Substitutions in a minibinder against a Moorena methyltransferase domain

The target is a methyltransferase domain protein from Moorena: MVVFKDQGHQVIGLDATPAFVKMAQQVSGCEVWQQSFLNLKLPPKSFDGIFANASLIHIPRAAMVRVLKDLKRSLVSNGAIVMSMIRGDHEGYSVRPTGYRYVVGWEYQSLARCVEQAGFEIFDHYYRPPGLPCEQQCWLVIVALNRVQY

The starting design is a 68-residue minibinder: MRRRFLDRLIEPFRRLLDAYDRFFRRNRDGPDDDDFDELRRKILEILEQLPGNTKVLIIFSDFFPEFQ

Modelled complex:
């Protein structure tokens, strides 16, 4: 998670991993908070937007709705989240250069159920990178809103 | 009003995705400090395009090797 200095904005980063805190500080020059996604302590109604590029891929499916609810609570009314997830139906440990990492892939309909169950309204979804055949687009993007009922 | 806010919020986020994709594609053999400084400047440039007084939470990933 990355916090970067606002030049008219407030931007806060969030990262559970100390090594990523150092890298994120180098990239952004901003304050970075170290928190676990399974125990978020974010201020309520504080952000207009949340940007999560491949950062929620380590959250078990069983915990995803709870994590999304915690993120939603930190959004203002009509705030938005943009999340980019690995496409797939897998869940489990994979071997990484730094050791085992728990990784979860998502298909749109299964992720959409979690997002809607958390109380978001889905605004859009699409696949990345653009310009590739659908089978080669390994990223699922969901744009969702913290809507309040009229 | 909701459509204007979404356009002005989501479009910078889309540009961030593009910037990361280009950065890691160009630097698959390991970026150096100058490469990271360039990425940092690009990120700050994109985020300056957000509407004034916008509060944003950016959550980064360890999926990219440079963040491990």
């Amino acid at each position: 998670m990355v916090v970067f200095k606002d030049q008219g904005h407030q931007v806060i980063g969030l990262d559970a991993t100390p090594a990523f805190v150092k890298m994120a500080q180098q990239v952004s020059g901003c304050e970075v908070w170290q928190q676990s996604f399974l125990n978020l302590k974010l201020p309520p109604k504080s952000f207009d937007g949340i940007f999560a590029n491949a950062s929620l891929i380590h959250i078990p499916r069983a915990a995803m709705v709870r994590v999304l609810k915690d993120l939603k609570r930190s959004l203002v009314s009509n705030g938005a989240i943009v999340m980019s997830m690995i496409r797939g139906d897998h869940e489990g440990y994979s071997v990484r250069p730094t050791g085992y990492r728990y990784v979860v892939g998502w298909e749109y309909q299964s992720l959409a159920r979690c997002v809607e169950q958390a109380g978001f309204e889905i605004f859009d979804h699409y696949y990345r990178p653009p310009g590739l055949p659908c089978e080669q687009q390994c990223w699922l993007v969901i744009v969702a809103l913290n809507r309040v009922q009229y | 009003m909701r459509r204007r806010f979404l356009d002005r919020l989501i479009e910078p986020f889309r540009r961030l995705l593009d910037a990361y994709d280009r950065f890691f594609r160009r630097n698959r053999d390991g970026p150096d400090d100058d490469d990271f400084d360039e990425l940092r400047r690009k990120i700050l440039e994109i985020l300056e395009q957000l509407p004034g007084n916008t509060k944003v939470l950016i959550i980064f990933s360890d999926f990219f090797p440079e963040f491990q």

The binder threads a strand, residues 55 to 60, between the target's Q10 to L14 and D48 to A52 segments. Its first helix lies across target F51, V82, F123 and R128, its second helix sits near target F4 and V27, and its tail approaches target T98 and R101. Every structure and binding verdict here comes from computation, not measurement. The baseline is the best design so far, and each mutant is made from it and compared with it.

1. What does I58L do in the binder's strand? The modelled interface is about unchanged, and the baseline stays. Leucine keeps isoleucine's contact with target V11 and F51 and its backbone hydrogen bond to I12, but loses contact with target F4 and the backbone bond to L14. Either hydrophobic shape appears to serve.

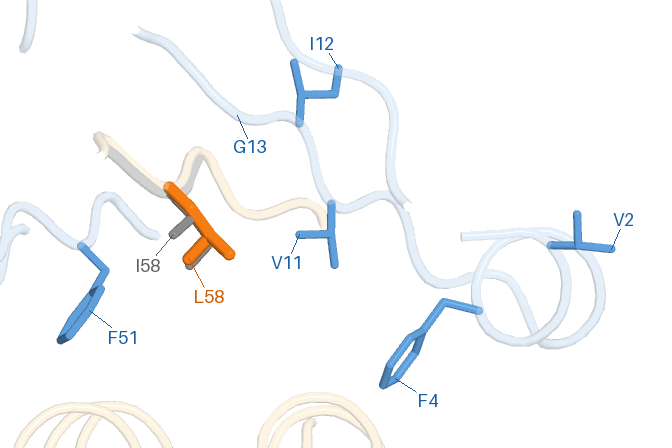
Binder I58L near target F4, V11 and F51, with the old side chain gray, the new one orange and target residues blue. In every panel, a dashed line is a polar contact in that particular model; only those that persist from model to model count as bonds in the text.

2. How does the binder fare with P51S in the loop before the strand and L57S within it? The pair is predicted to be severely damaging, with no reliable bound structure. In the baseline, P51's backbone hydrogen-bonds to target H9, and L57 nestles among target I12, L42, F47 and I50. A small polar serine would fill that greasy pocket poorly, a plausible cause, though the substitutions are not separated.

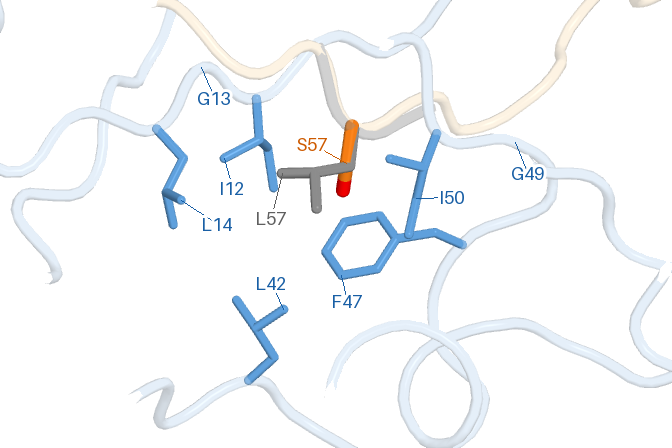
Binder L57S among target I12, L42, F47 and I50.

3. What follows from F13N and L17V in the first helix? The modelled interface deteriorates. Asparagine gains a hydrogen bond to target N53 but gives up phenylalanine's contact with target G49 and I50. The shorter valine no longer reaches target F51 or R128, and binder D21 loses its salt bridge to R128. The new polar bond probably cannot repay the lost hydrophobic cover.

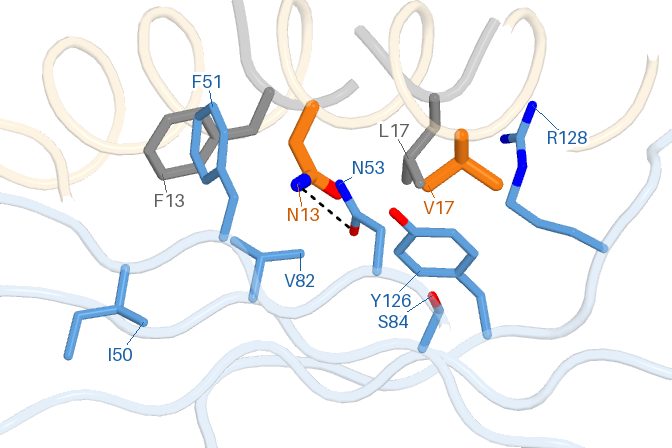
Binder F13N and L17V near target F51, N53, V82 and R128.

4. What happens when the tail takes F64E and P65D? They are predicted to strengthen binding, and both enter the baseline. Neither old residue has a lasting target contact. E64 now rests against target P97 and hydrogen-bonds to T98, while D65 meets target I57 and hydrogen-bonds to H58. Acidic side chains plausibly suit this polar patch near target R96 and R101, although their separate contributions are unknown.

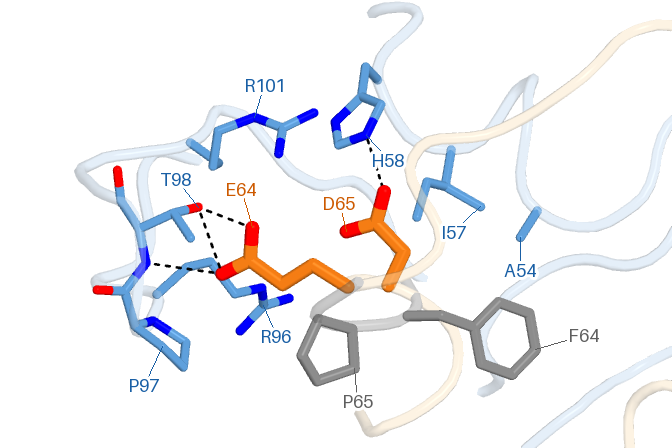
Binder F64E and P65D near target I57, H58, P97 and T98, with the old binder laid onto the new pose.

5. Does reversing a charge with R41E in the second helix matter? It is predicted to be tolerated, without displacing the baseline. Neither arginine nor glutamate holds a steady target contact here, which may explain the indifference. A few interactions elsewhere lapse, including binder R14's salt bridge to target D124.

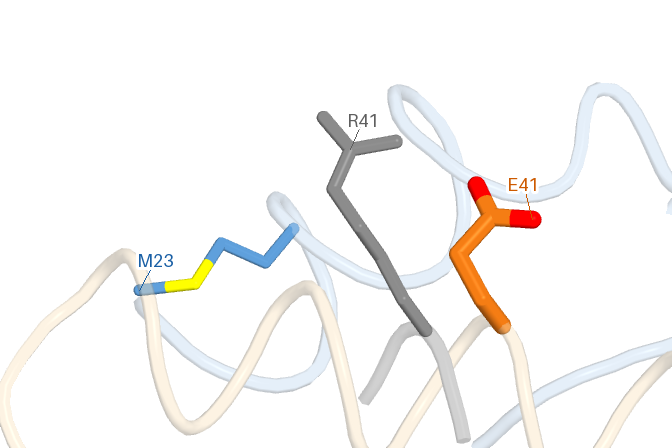
Binder R41E near target M23.

6. What comes of I10L and L17W in the first helix, with L44M in the second? The modelled interface deteriorates sharply, leaving no trustworthy placement for the binder. In the baseline, I10 touches target F123 and V143, L44 touches target F4, and L17 fits among target F51, N53, R128 and V141. Tryptophan may be too bulky for that space, but the other substitutions could share the blame.

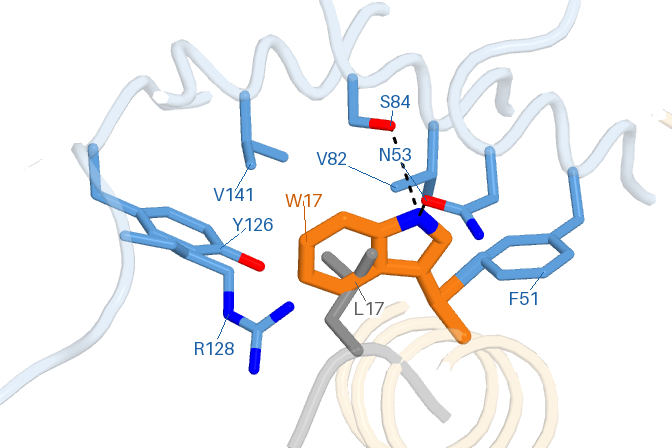
Binder L17W among target F51, N53, R128 and V141.

7. How do R14K and L44R in the helices combine with I59V in the strand? Predicted binding hardly moves, so the baseline stands. Lysine preserves the salt bridge to target D124 and adds contact with Y126. R44 leaves target F4 and only grazes M1 and S28. Valine loses target I50 and L71 but retains L14, F37, A52, S55 and the backbone bonds. Keeping the charge at 14 and a branched hydrophobe at 59 seems sufficient.

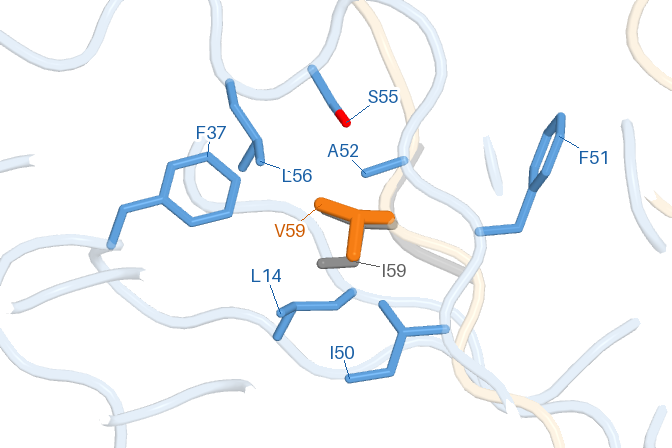
Binder I59V near target L14, F37, I50 and A52.

8. What is the effect of T54S, I58L and S61G, in and around the strand? The modelled interface improves, and all three are carried forward. S54 trades contact with target D48 for a backbone bond to Q10. L58 adds contact with target F4 and a backbone bond to L14. G61 gives up serine's contacts with target A54 and S55 and pairs backbone to backbone with N53, as binder I59 now does. Fuller strand pairing may explain the gain, though I58L alone was neutral on an earlier baseline.

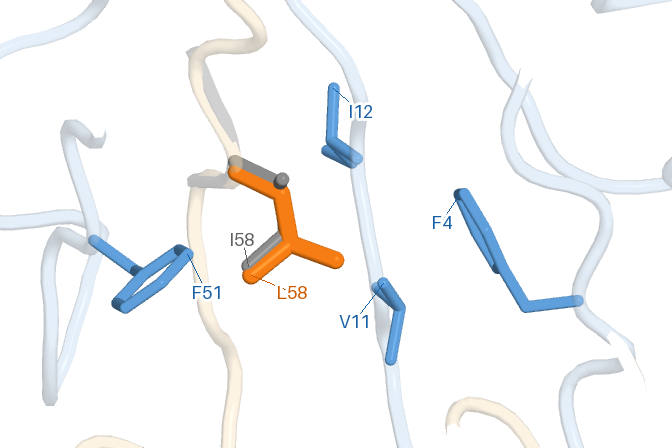
Binder I58L beside target F4, V11, I12 and F51.

9. Where do D21E in the first helix and L50R in the loop before the strand lead? They are predicted to weaken binding greatly. Glutamate keeps the salt bridge to target R128 but loses aspartate's close fit against R128 and P129. Arginine still touches and hydrogen-bonds to target H9, though no longer through its backbone. Binder F5, L9 and L47 also shed contacts, yet these modest shifts do not clearly explain so large a drop.

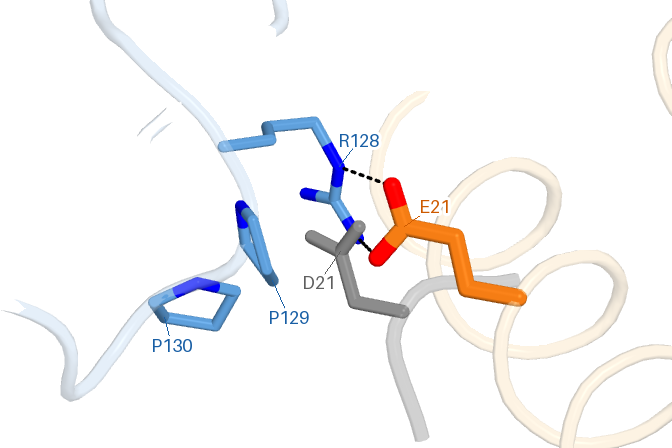
Binder D21E beside target R128, P129 and P130.

10. What about I43L and E48A in the second helix, with P51A just beyond it? This mutant is predicted to be damaging. Position 43 has no steady contact before or after, and E48 had only brushed target Q7 and H9. A51 loses proline's backbone bond to target H9, while binder S54 loses its bond to target Q10. Proline's rigidity may help arrange this loop, though it is not tested alone.

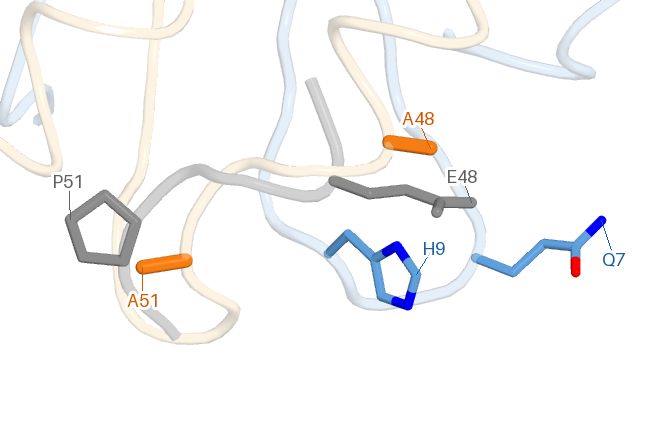
Binder E48A and P51A near target Q7 and H9.

11. How do L44P in the second helix and E64D in the tail turn out? The modelled interface deteriorates. Position 44 shifts from target F4 to V27, and binder residues 50, 51 and 54 lose backbone bonds to target H9 and Q10. The shorter D64 touches target P97 but lacks glutamate's hydrogen bond to T98 and salt bridge to R101. Since L44R also left F4 in a tolerated mutant, helix distortion by proline or the shortened acid is the likelier cause.

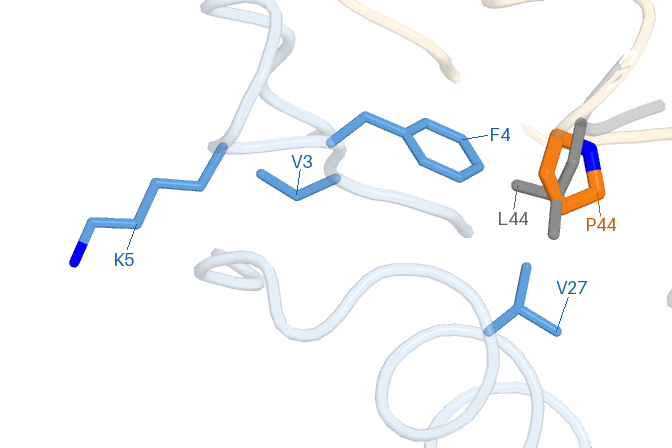
Binder L44P near target F4 and V27.

12. What results from D21Q in the first helix, L57N in the strand and D62E in the tail? Predicted binding falls steeply, and no dependable complex emerges. Glutamine removes the charge that paired with target R128, while glutamate lengthens the acid that paired with target R101. Asparagine puts a polar group into the pocket of target I12, L42, F47 and I50. This echoes the mutant containing L57S, although neither isolates position 57.

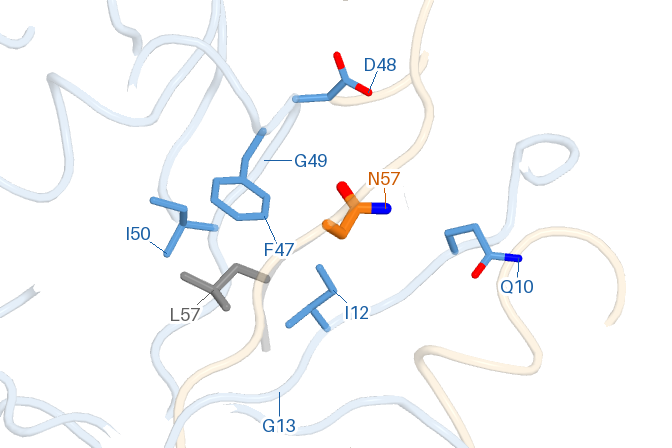
Binder L57N near target I12, F47 and I50.

13. How does the binder respond to L47H in the second helix and P51L in the following loop? They are predicted to be strongly damaging. Histidine loses leucine's contact with target F4 and merely skims V11, while L51 loses the backbone bond to target H9. Binder L44 also leaves target F4. A more polar residue on this hydrophobic patch, a loop without its proline, or both could be responsible.

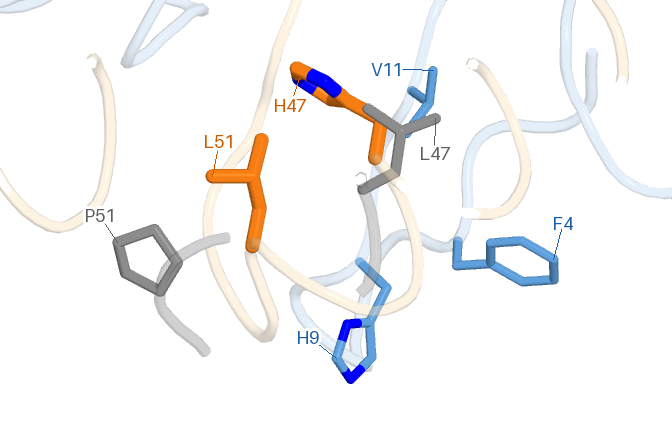
Binder L47H and P51L near target F4, H9 and V11.

14. What does L16V do by itself in the first helix? It is predicted to be advantageous and joins the baseline. Both side chains touch target F51. Around them, binder I10 gains target V82 and Y20 gains target N53, while binder F13 loses target G49 and I50 and L17 loses N53. The smaller residue may let the helix settle differently, but its own contacts do not explain the gain.

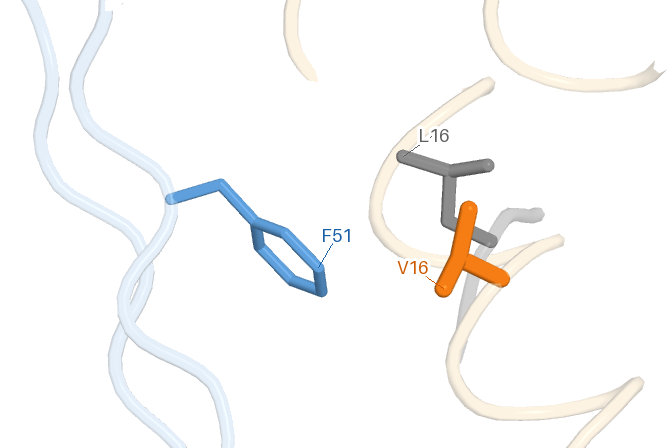
Binder L16V beside target F51.

15. What changes with Y20I in the first helix and E66M in the tail? The modelled interface improves, and both substitutions are kept. Each gives up a hydrogen bond to target N53, which I20 now only grazes. M66 also forfeits glutamate's salt bridge to target R128 but stays against A54 and W139, and binder D65 gains contact with target R96. Methionine may suit that nonpolar surface better than a charge does, though the credit cannot be divided.

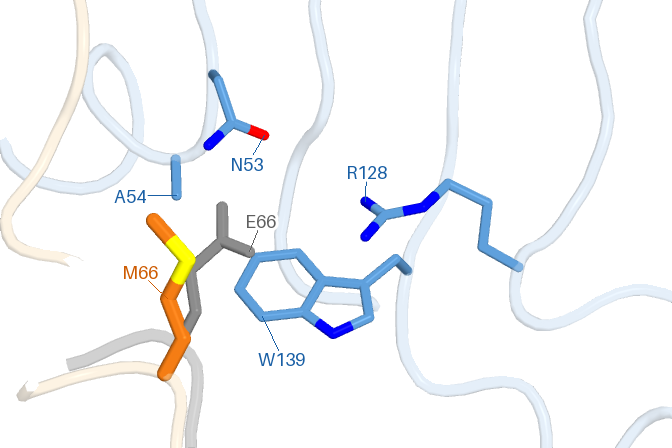
Binder E66M near target N53, A54, R128 and W139.

16. What do L6I and R40A in the helices and K55V in the strand produce? Together they are predicted to weaken binding. I6 retains target F123 and L145, whereas A40 keeps target M23 but loses F20. V55 maintains backbone pairing and contact with target F47 but no longer reaches Q10. The long nonpolar stems of arginine and lysine may supply packing that shorter residues cannot.

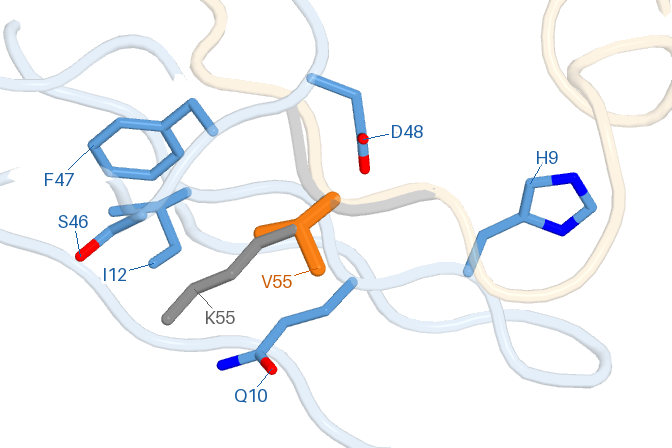
Binder K55V near target Q10, F47 and D48.

17. What is the result of L9Q alone in the first helix? The modelled interface deteriorates. Leucine lies against target D48 and G49, and glutamine replaces that packing with a hydrogen bond to D48's backbone. Binder F5 also loses contact with target D48, and K55 with target Q10. Despite the nearby acid, this spot appears to prefer nonpolar cover.

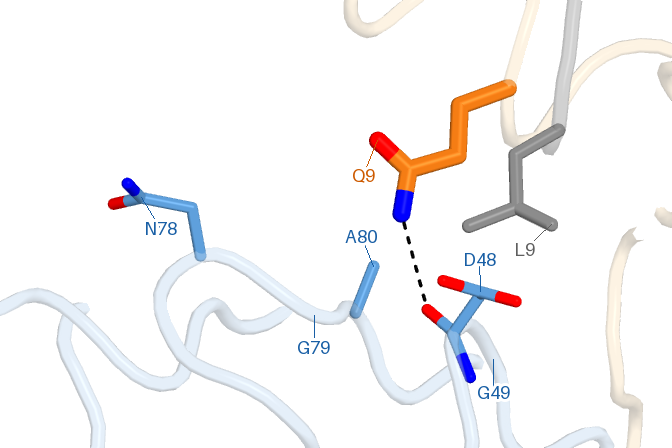
Binder L9Q beside target D48 and G49.

18. How much does D62S in the tail matter? The substitution is predicted to be tolerated, and the baseline is retained. Serine gives up the salt bridge to target R101 and only lightly meets T17 and T98. The bridge seems dispensable, perhaps because binder D65 offers another acid nearby.

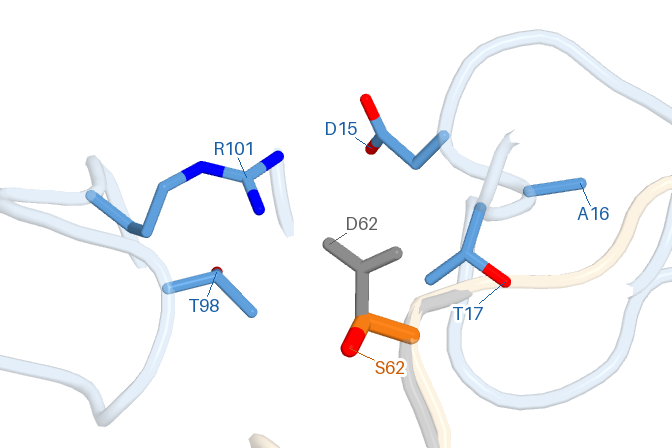
Binder D62S near target T17, T98 and R101.

19. What happens with R40A in the second helix, F60L in the strand and F63V in the tail? The combination is predicted to be damaging. All three old side chains touch target F20, and none of their replacements does, nor does binder L44 any longer. L60 keeps target F51 but loses N53 and the backbone bond to L14. Dismantling the cluster around target F20 is a likely cause, with no single substitution shown to be responsible.

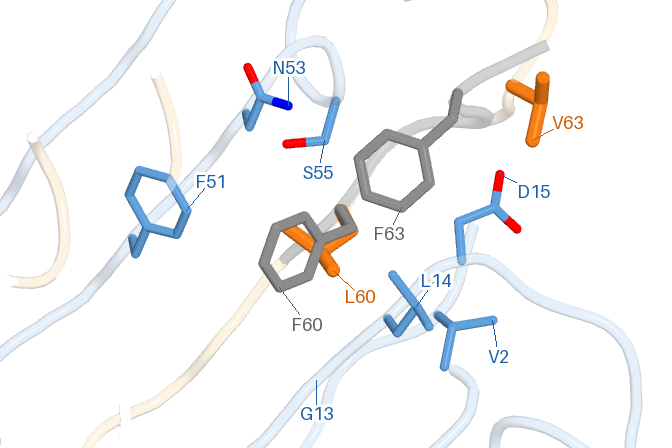
Binder F60L and F63V near target L14, F51 and N53.

The best design overall comes from mutant 15 and carries L16V, Y20I, T54S, I58L, S61G, F64E, P65D and E66M. Its interface is confidently predicted and far better in the model than the starting one.

Its sequence is: MRRRFLDRLIEPFRRVLDAIDRFFRRNRDGPDDDDFDELRRKILEILEQLPGNSKVLLIFGDFEDMFQ

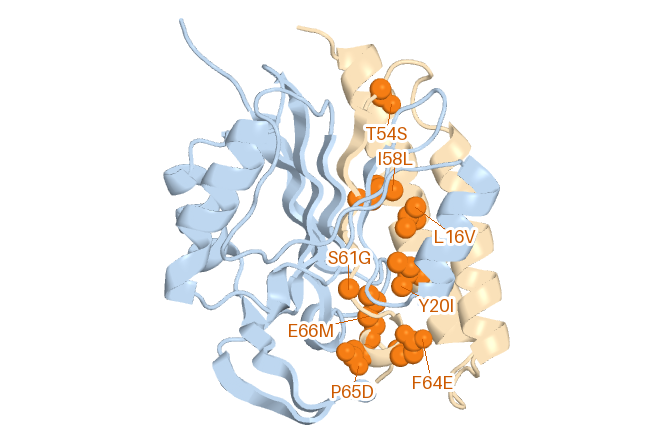
The whole final complex, with the target pale blue, the binder pale orange and side chains that differ from the start as orange spheres.

What does this target want from a binder? The predictions favor a strand whose backbone pairs with target Q10 to L14 on one side and D48 to N53 on the other. They favor leucine at binder 57 for the pocket of target I12, L42, F47 and I50, branched hydrophobes at 58 and 59, and F60, F63 and a long side chain at 40 around target F20.

In the first helix, they favor nonpolar binder residues at 6, 9, 10, 13 and 17, covering target G49, F51, V82 and F123, with valine at 16 and aspartate at 21 facing target R128. In the tail, they favor acids at 64 and 65 near target T98 and R101, and methionine at 66 against target W139. Binder 41 and 62 accept the substitutions tried.

The predictions argue against glutamine at binder 9. Less certainly, because these changes come only in combinations, they disfavor polar residues at 13, 47 or 57, resizing L17, replacing D21 or P51, proline at 44, and trimming the side chains around target F20.